Q: The target is a thioredoxin family protein from Maribellus: MIVAKNEIVSAKLENLQNKYLLEILDNSFQFNPEMRLSTVYEDTLSFIDILSKEPKLIFYFSGLTCESCVQSELLRLKGKSKDIDSDNIILLVAYENIRSLFLMCRSNEVNYPAYIILEDSFGLNADAQHLPYYFVADDYLWMKDFFAIDQNTPEITDKYLEIIFSKYFQ

The starting binder is an antibody Fv: VH: QVQLQQWGAGLLKPSETLSLTCAVYGVSERRYISYWIRQPPGKGLEWIGEIWSRGYGFYNPSLKSRVTISVDTSKNQFSLKLSSVTAADTAVYYCARLLLYDDVFPDDDTYIWGQGTMVTVSS VL: DIQMTQSPSSLSASVGDRVTITCRASQSIDITVNWYQQKPGKAPKLLIYANHFLDSGVPSRFSGSGSGTDFTLTISSLQPEDFATYYCQQENSDSGTFGQGTKLEIK

Where do they meet?

A: The site spans target Val40 to Asp43 and much of Asn97 to Tyr112. Binder residues are marked HC (heavy chain) or LC (light chain) and numbered sequentially along each chain; unmarked residues are the target's. CDR-H2 lies against Glu42, CDR-H3 reaches Tyr41 and Phe102, and HC Glu50 and LC Glu91 form salt bridges with Arg99. All structures and binding outcomes here are computed predictions, with no experimental measurement behind them.

Q: What comes of combining HC Arg54 to Pro, LC Thr32 to Gly and LC Tyr49 to Leu?

A: HC Arg54 has a backbone hydrogen bond to Glu42 and a salt bridge with Asp43. LC Thr32 grazes Leu103 and Ser107, and LC Tyr49 grazes Arg106. Predicted binding is greatly reduced, and no reliable pose emerges. Proline's lack of a backbone NH may matter, though the mutations cannot be separated.

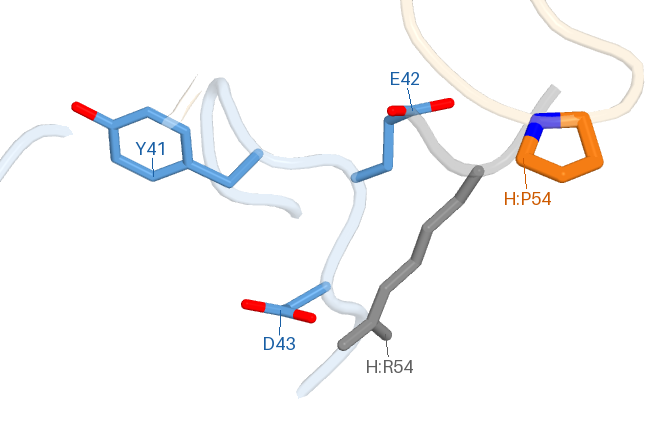
HC Arg54 to Pro near Tyr41, Glu42 and Asp43, with the old side chain gray, the new one orange and target residues blue. Only one of the repeated predictions is pictured each time, with dashes for its possible hydrogen bonds; the text counts only contacts that most of the models share.

Q: And HC Leu100 to Ile?

A: This CDR-H3 leucine rests against Tyr41 and Phe102. Predicted binding is essentially unchanged, so the starting design remains the baseline. Isoleucine keeps only the Tyr41 contact, suggesting some tolerance for shape here.

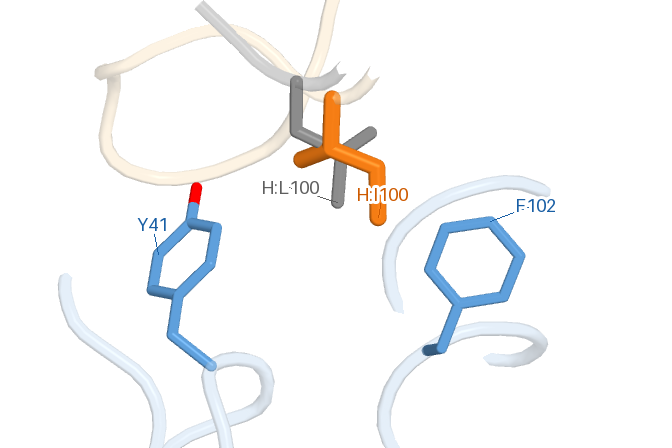
HC Leu100 to Ile beside Tyr41 and Phe102.

Q: What about HC Arg54 to Lys with HC Asp109 to Ser?

A: The arginine engages Glu42 and Asp43, while the CDR-H3 aspartate has no lasting target contact. The pair is predicted to improve binding and becomes the baseline. Lysine repeats arginine's interactions and the serine makes no stable contact, so the contacts leave the gain unexplained.

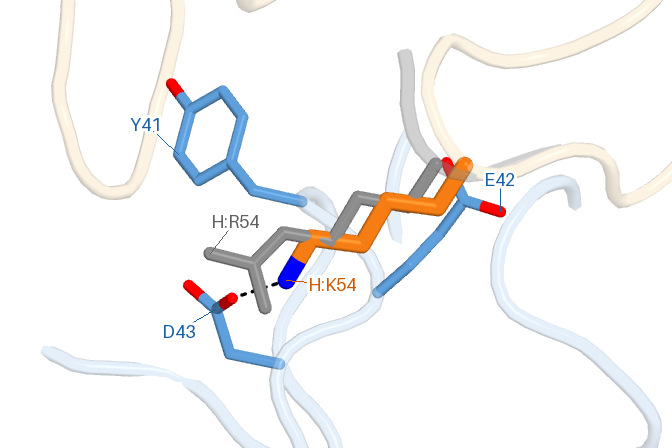
HC Arg54 to Lys beside Tyr41, Glu42 and Asp43.

Q: How does HC Tyr56 to Thr fare?

A: This CDR-H2 tyrosine touches Glu42 and Ile98, and its backbone bonds to Glu42. Computed binding goes up, and the mutation is carried forward. Threonine retains those contacts and adds a side-chain hydrogen bond to Glu42, probably because its hydroxyl sits close to the backbone already holding that residue.

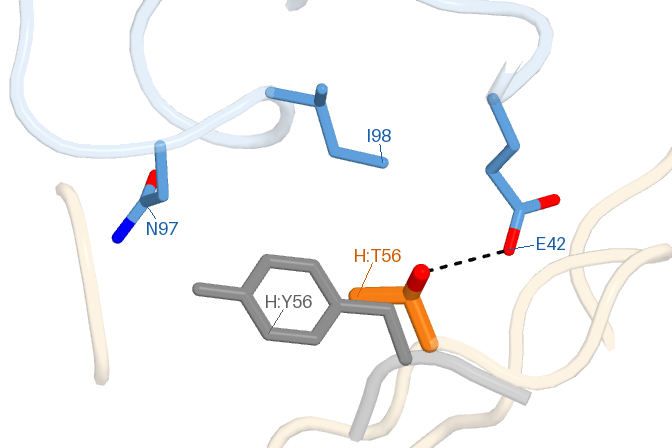
HC Tyr56 to Thr with Glu42, Asn97 and Ile98.

Q: What does HC Trp52 to Tyr do?

A: The CDR-H2 tryptophan spans Val40, Glu42, Ile98, Arg99 and Phe102. The variant is a poorer predicted binder than the baseline. Tyrosine loses Val40 and Phe102, so its smaller ring seems unable to cover this hydrophobic patch.

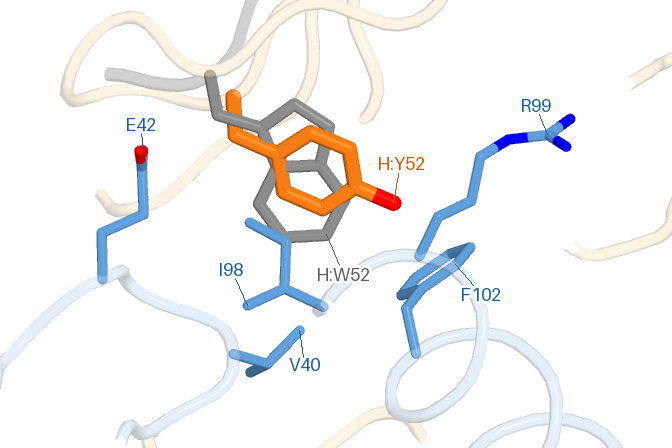
HC Trp52 to Tyr among Val40, Glu42, Ile98, Arg99 and Phe102.

Q: And HC Gly55 to Ser, LC Phe53 to Trp and LC Asn92 to Ser together?

A: HC Gly55 and LC Asn92 bond through their backbones to Glu42 and Arg99 respectively, and LC Phe53 lies against Ser107 and Glu109. Computed binding stays about level, and the baseline stands. HC Ser55 only brushes Glu42, LC Trp53 bonds to the Ser107 backbone, and LC Ser92 keeps the Arg99 bond. Gains and losses may cancel.

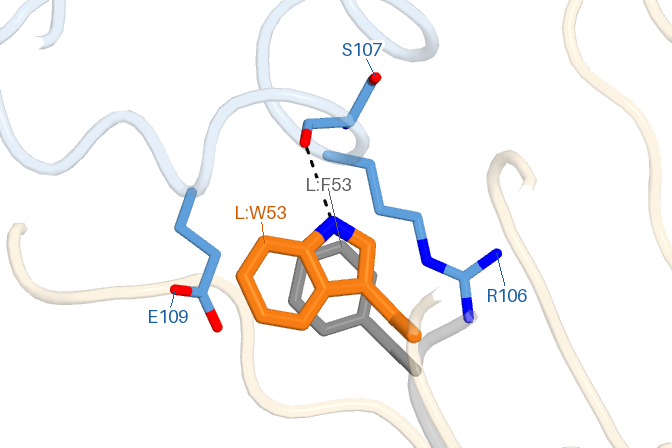
LC Phe53 to Trp near Arg106, Ser107 and Glu109.

Q: What follows from HC Ser53 to Asp, HC Phe105 to Trp and LC Asn92 to Phe?

A: In the baseline, the HC Ser53 backbone bonds to Glu42, HC Phe105 contacts Val40, Phe102 and Cys105, and LC Asn92 holds Arg99. Computed binding goes down sharply. HC positions 53 to 55 lose their Glu42 bonds, plausibly through repulsion between acids. HC Trp105 trades Phe102 for Val110, and LC Phe92 leaves Arg99 for Glu67, so the cause may be shared.

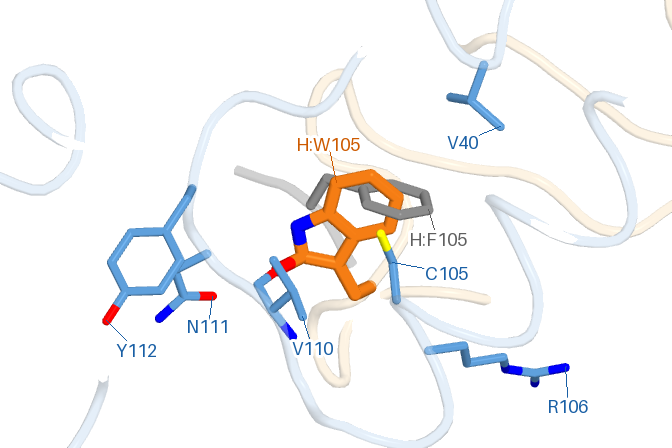
HC Phe105 to Trp near Val40, Cys105 and Val110.

Q: What about HC Pro106 to Gln?

A: This CDR-H3 proline sits against Arg106 and Glu109. Predicted binding is about the same, and the variant is set aside. Glutamine bonds to the Glu109 backbone, perhaps just offsetting the lost packing.

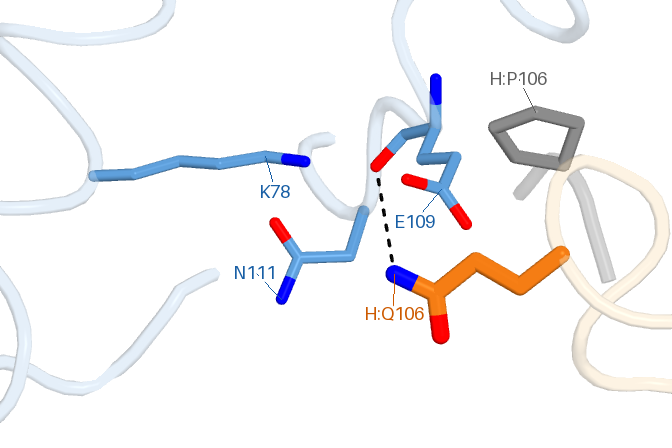
HC Pro106 to Gln with Lys78, Glu109 and Asn111.

Q: Suppose HC Trp52, HC Phe105 and LC Asn92 all go to Tyr?

A: Both HC rings touch Val40 and Phe102, and the asparagine bonds to Arg99. This is predicted to impair binding severely. There is no trustworthy pose to inspect, although HC Tyr52 already underperforms in silico alone.

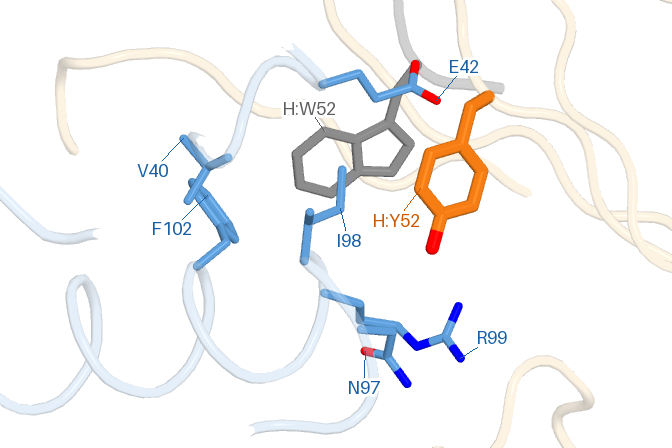
HC Trp52 to Tyr near Val40, Glu42, Arg99 and Phe102.

Q: And HC Pro106 to Gln with LC Asn92 to Tyr?

A: The proline contacts Arg106 and Glu109, and the asparagine Arg99. The variant is a far poorer predicted binder. HC Gln106 merely skims Val110 and Asn111, LC Tyr92 lies against Glu67, and LC Glu91 loses its Arg99 salt bridge while LC Asp94 gains one. Since the glutamine alone is neutral, suspicion falls on the tyrosine.

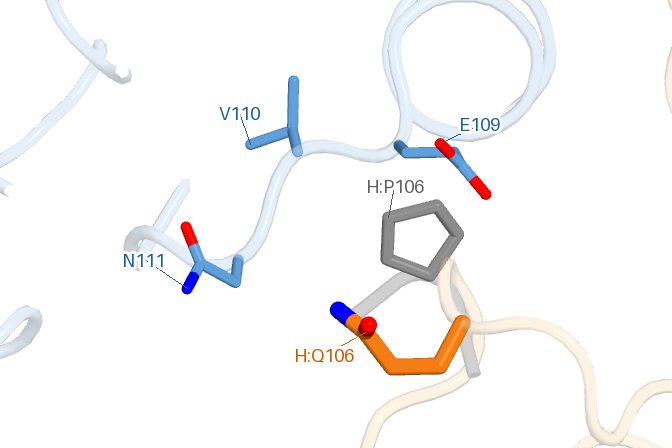
HC Pro106 to Gln near Glu109, Val110 and Asn111.

Q: How about HC Lys54 to Thr, HC Gly55 to Pro and LC Tyr49 to Arg?

A: Both HC residues make backbone bonds to Glu42, the lysine pairs with Asp43, and the framework tyrosine leans on Arg106. Predicted binding is much reduced. Those backbone bonds and the Asp43 bridge vanish, though the threonine side chain bonds to Glu42. LC Arg49 pairs with Glu109 but sits near positive Arg106. Loop distortion and repulsion could both contribute.

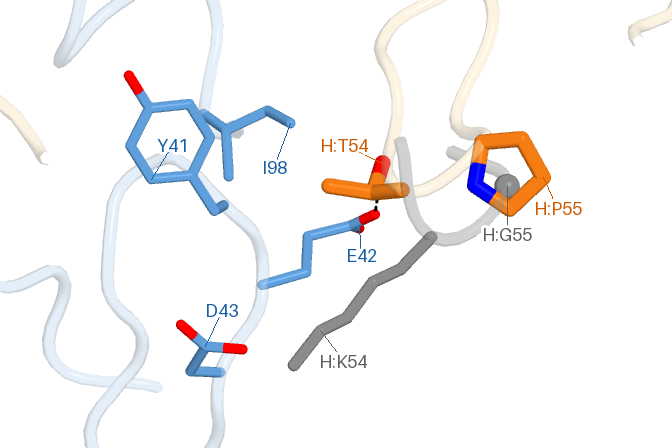
HC Lys54 to Thr and HC Gly55 to Pro near Tyr41, Glu42, Asp43 and Ile98.

Q: What does LC Asn92 to Tyr do by itself?

A: The backbone of this CDR-L3 asparagine bonds to Arg99. The variant underperforms heavily in silico. Tyrosine instead packs against and bonds to Glu67, while HC Glu50 loses its packing with Arg99 and HC Phe105 with Phe102. The bulky ring probably shifts the interface, and new Arg99 contacts from LC Ser93 and LC Asp94 do not compensate.

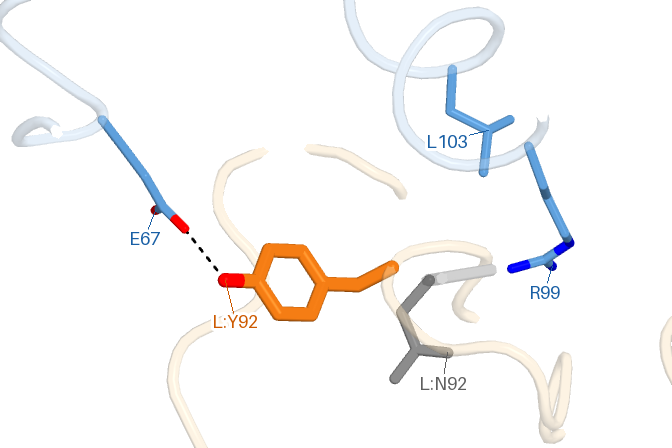
LC Asn92 to Tyr with Glu67, Arg99 and Leu103.

Q: And HC Glu50 to Lys, LC Asp30 to Ser and LC Phe53 to Leu?

A: HC Glu50 pairs with Arg99, LC Asp30 sits near the similarly charged Glu67, and LC Phe53 covers Ser107 and Glu109. Computed binding goes down steeply, with no dependable pose. Placing lysine against Arg99 is a likely cause, but no variant isolates it.

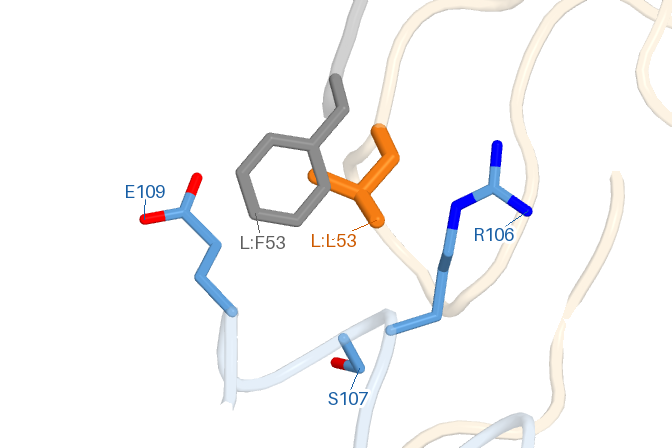
LC Phe53 to Leu beside Arg106, Ser107 and Glu109.

Q: What happens with HC Leu100 to Phe, HC Pro106 to Gln and HC Asp107 to Thr?

A: In the baseline's CDR-H3, the leucine touches Phe102, the proline touches Arg106 and Glu109, and the aspartate has no persistent contact. The variant outperforms in silico and becomes the baseline. HC Phe100 and HC Gln106 both meet Phe102, which HC Phe105 releases. The HC Gln106 backbone and HC Ser109 bond to Arg106, while HC Thr107 has no regular partner. The loop may fit better as a whole, with no single mutation earning the credit.

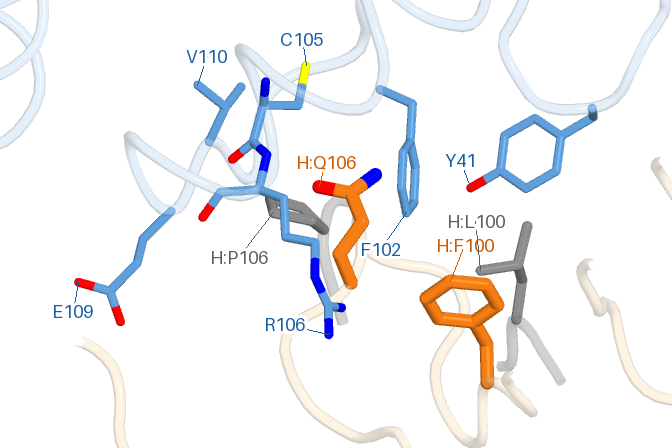
HC Pro106 to Gln and HC Leu100 to Phe around Tyr41, Phe102, Arg106 and Glu109.

Q: What about HC Tyr32 to Phe, HC Val104 to Lys and LC Phe53 to Asn?

A: HC Tyr32 has no stable target contact, HC Val104 touches Asn111, and LC Phe53 covers Ser107 and Glu109. These mutations are predicted to impair binding. HC Phe32 remains unengaged, HC Lys104 bonds to the Asn111 backbone, and LC Asn53 hardly reaches Arg106 and Glu109. Lost nonpolar packing may outweigh the new bond.

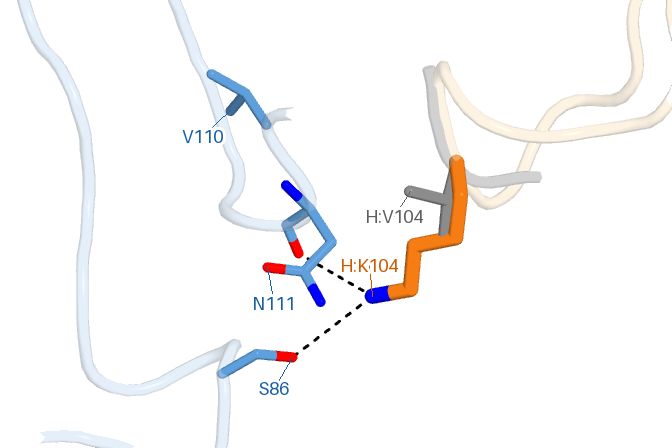
HC Val104 to Lys near Ser86, Val110 and Asn111.

Q: Which design comes out best overall?

A: It carries HC Arg54 to Lys, HC Tyr56 to Thr, HC Leu100 to Phe, HC Pro106 to Gln, HC Asp107 to Thr and HC Asp109 to Ser. It is a far better predicted binder than the start, with a confidently modelled interface: VH: QVQLQQWGAGLLKPSETLSLTCAVYGVSERRYISYWIRQPPGKGLEWIGEIWSKGTGFYNPSLKSRVTISVDTSKNQFSLKLSSVTAADTAVYYCARLLFYDDVFQTDSTYIWGQGTMVTVSS VL: DIQMTQSPSSLSASVGDRVTITCRASQSIDITVNWYQQKPGKAPKLLIYANHFLDSGVPSRFSGSGSGTDFTLTISSLQPEDFATYYCQQENSDSGTFGQGTKLEIK

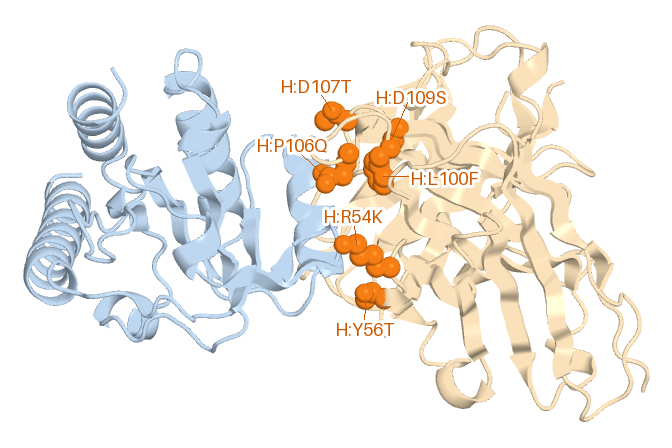
The final complex, with the target pale blue, the binder pale orange and the side chains that differ from the start as orange spheres.

Q: What does this target want from a binder?

A: The predictions favor a hold on Glu42, Arg99 and Phe102. Glu42 takes backbone bonds from HC 53 to 56, best with glycine at HC 55, threonine at HC 56 and a positive side chain at HC 54 for Asp43. Arg99 wants the acids HC Glu50 and LC Glu91, plus a small polar residue at LC 92. Phe102 suits broad hydrophobic cover from HC Trp52 and HC Phe100, with HC Gln106 and HC Ser109 bonding to nearby Arg106.

They disfavor an aromatic at LC 92 and a smaller ring at HC 52. On the weaker evidence of combined mutations, they also argue against proline at HC 54 or 55, an acid at HC 53, a positive charge at HC 50 and losing the ring at LC 53.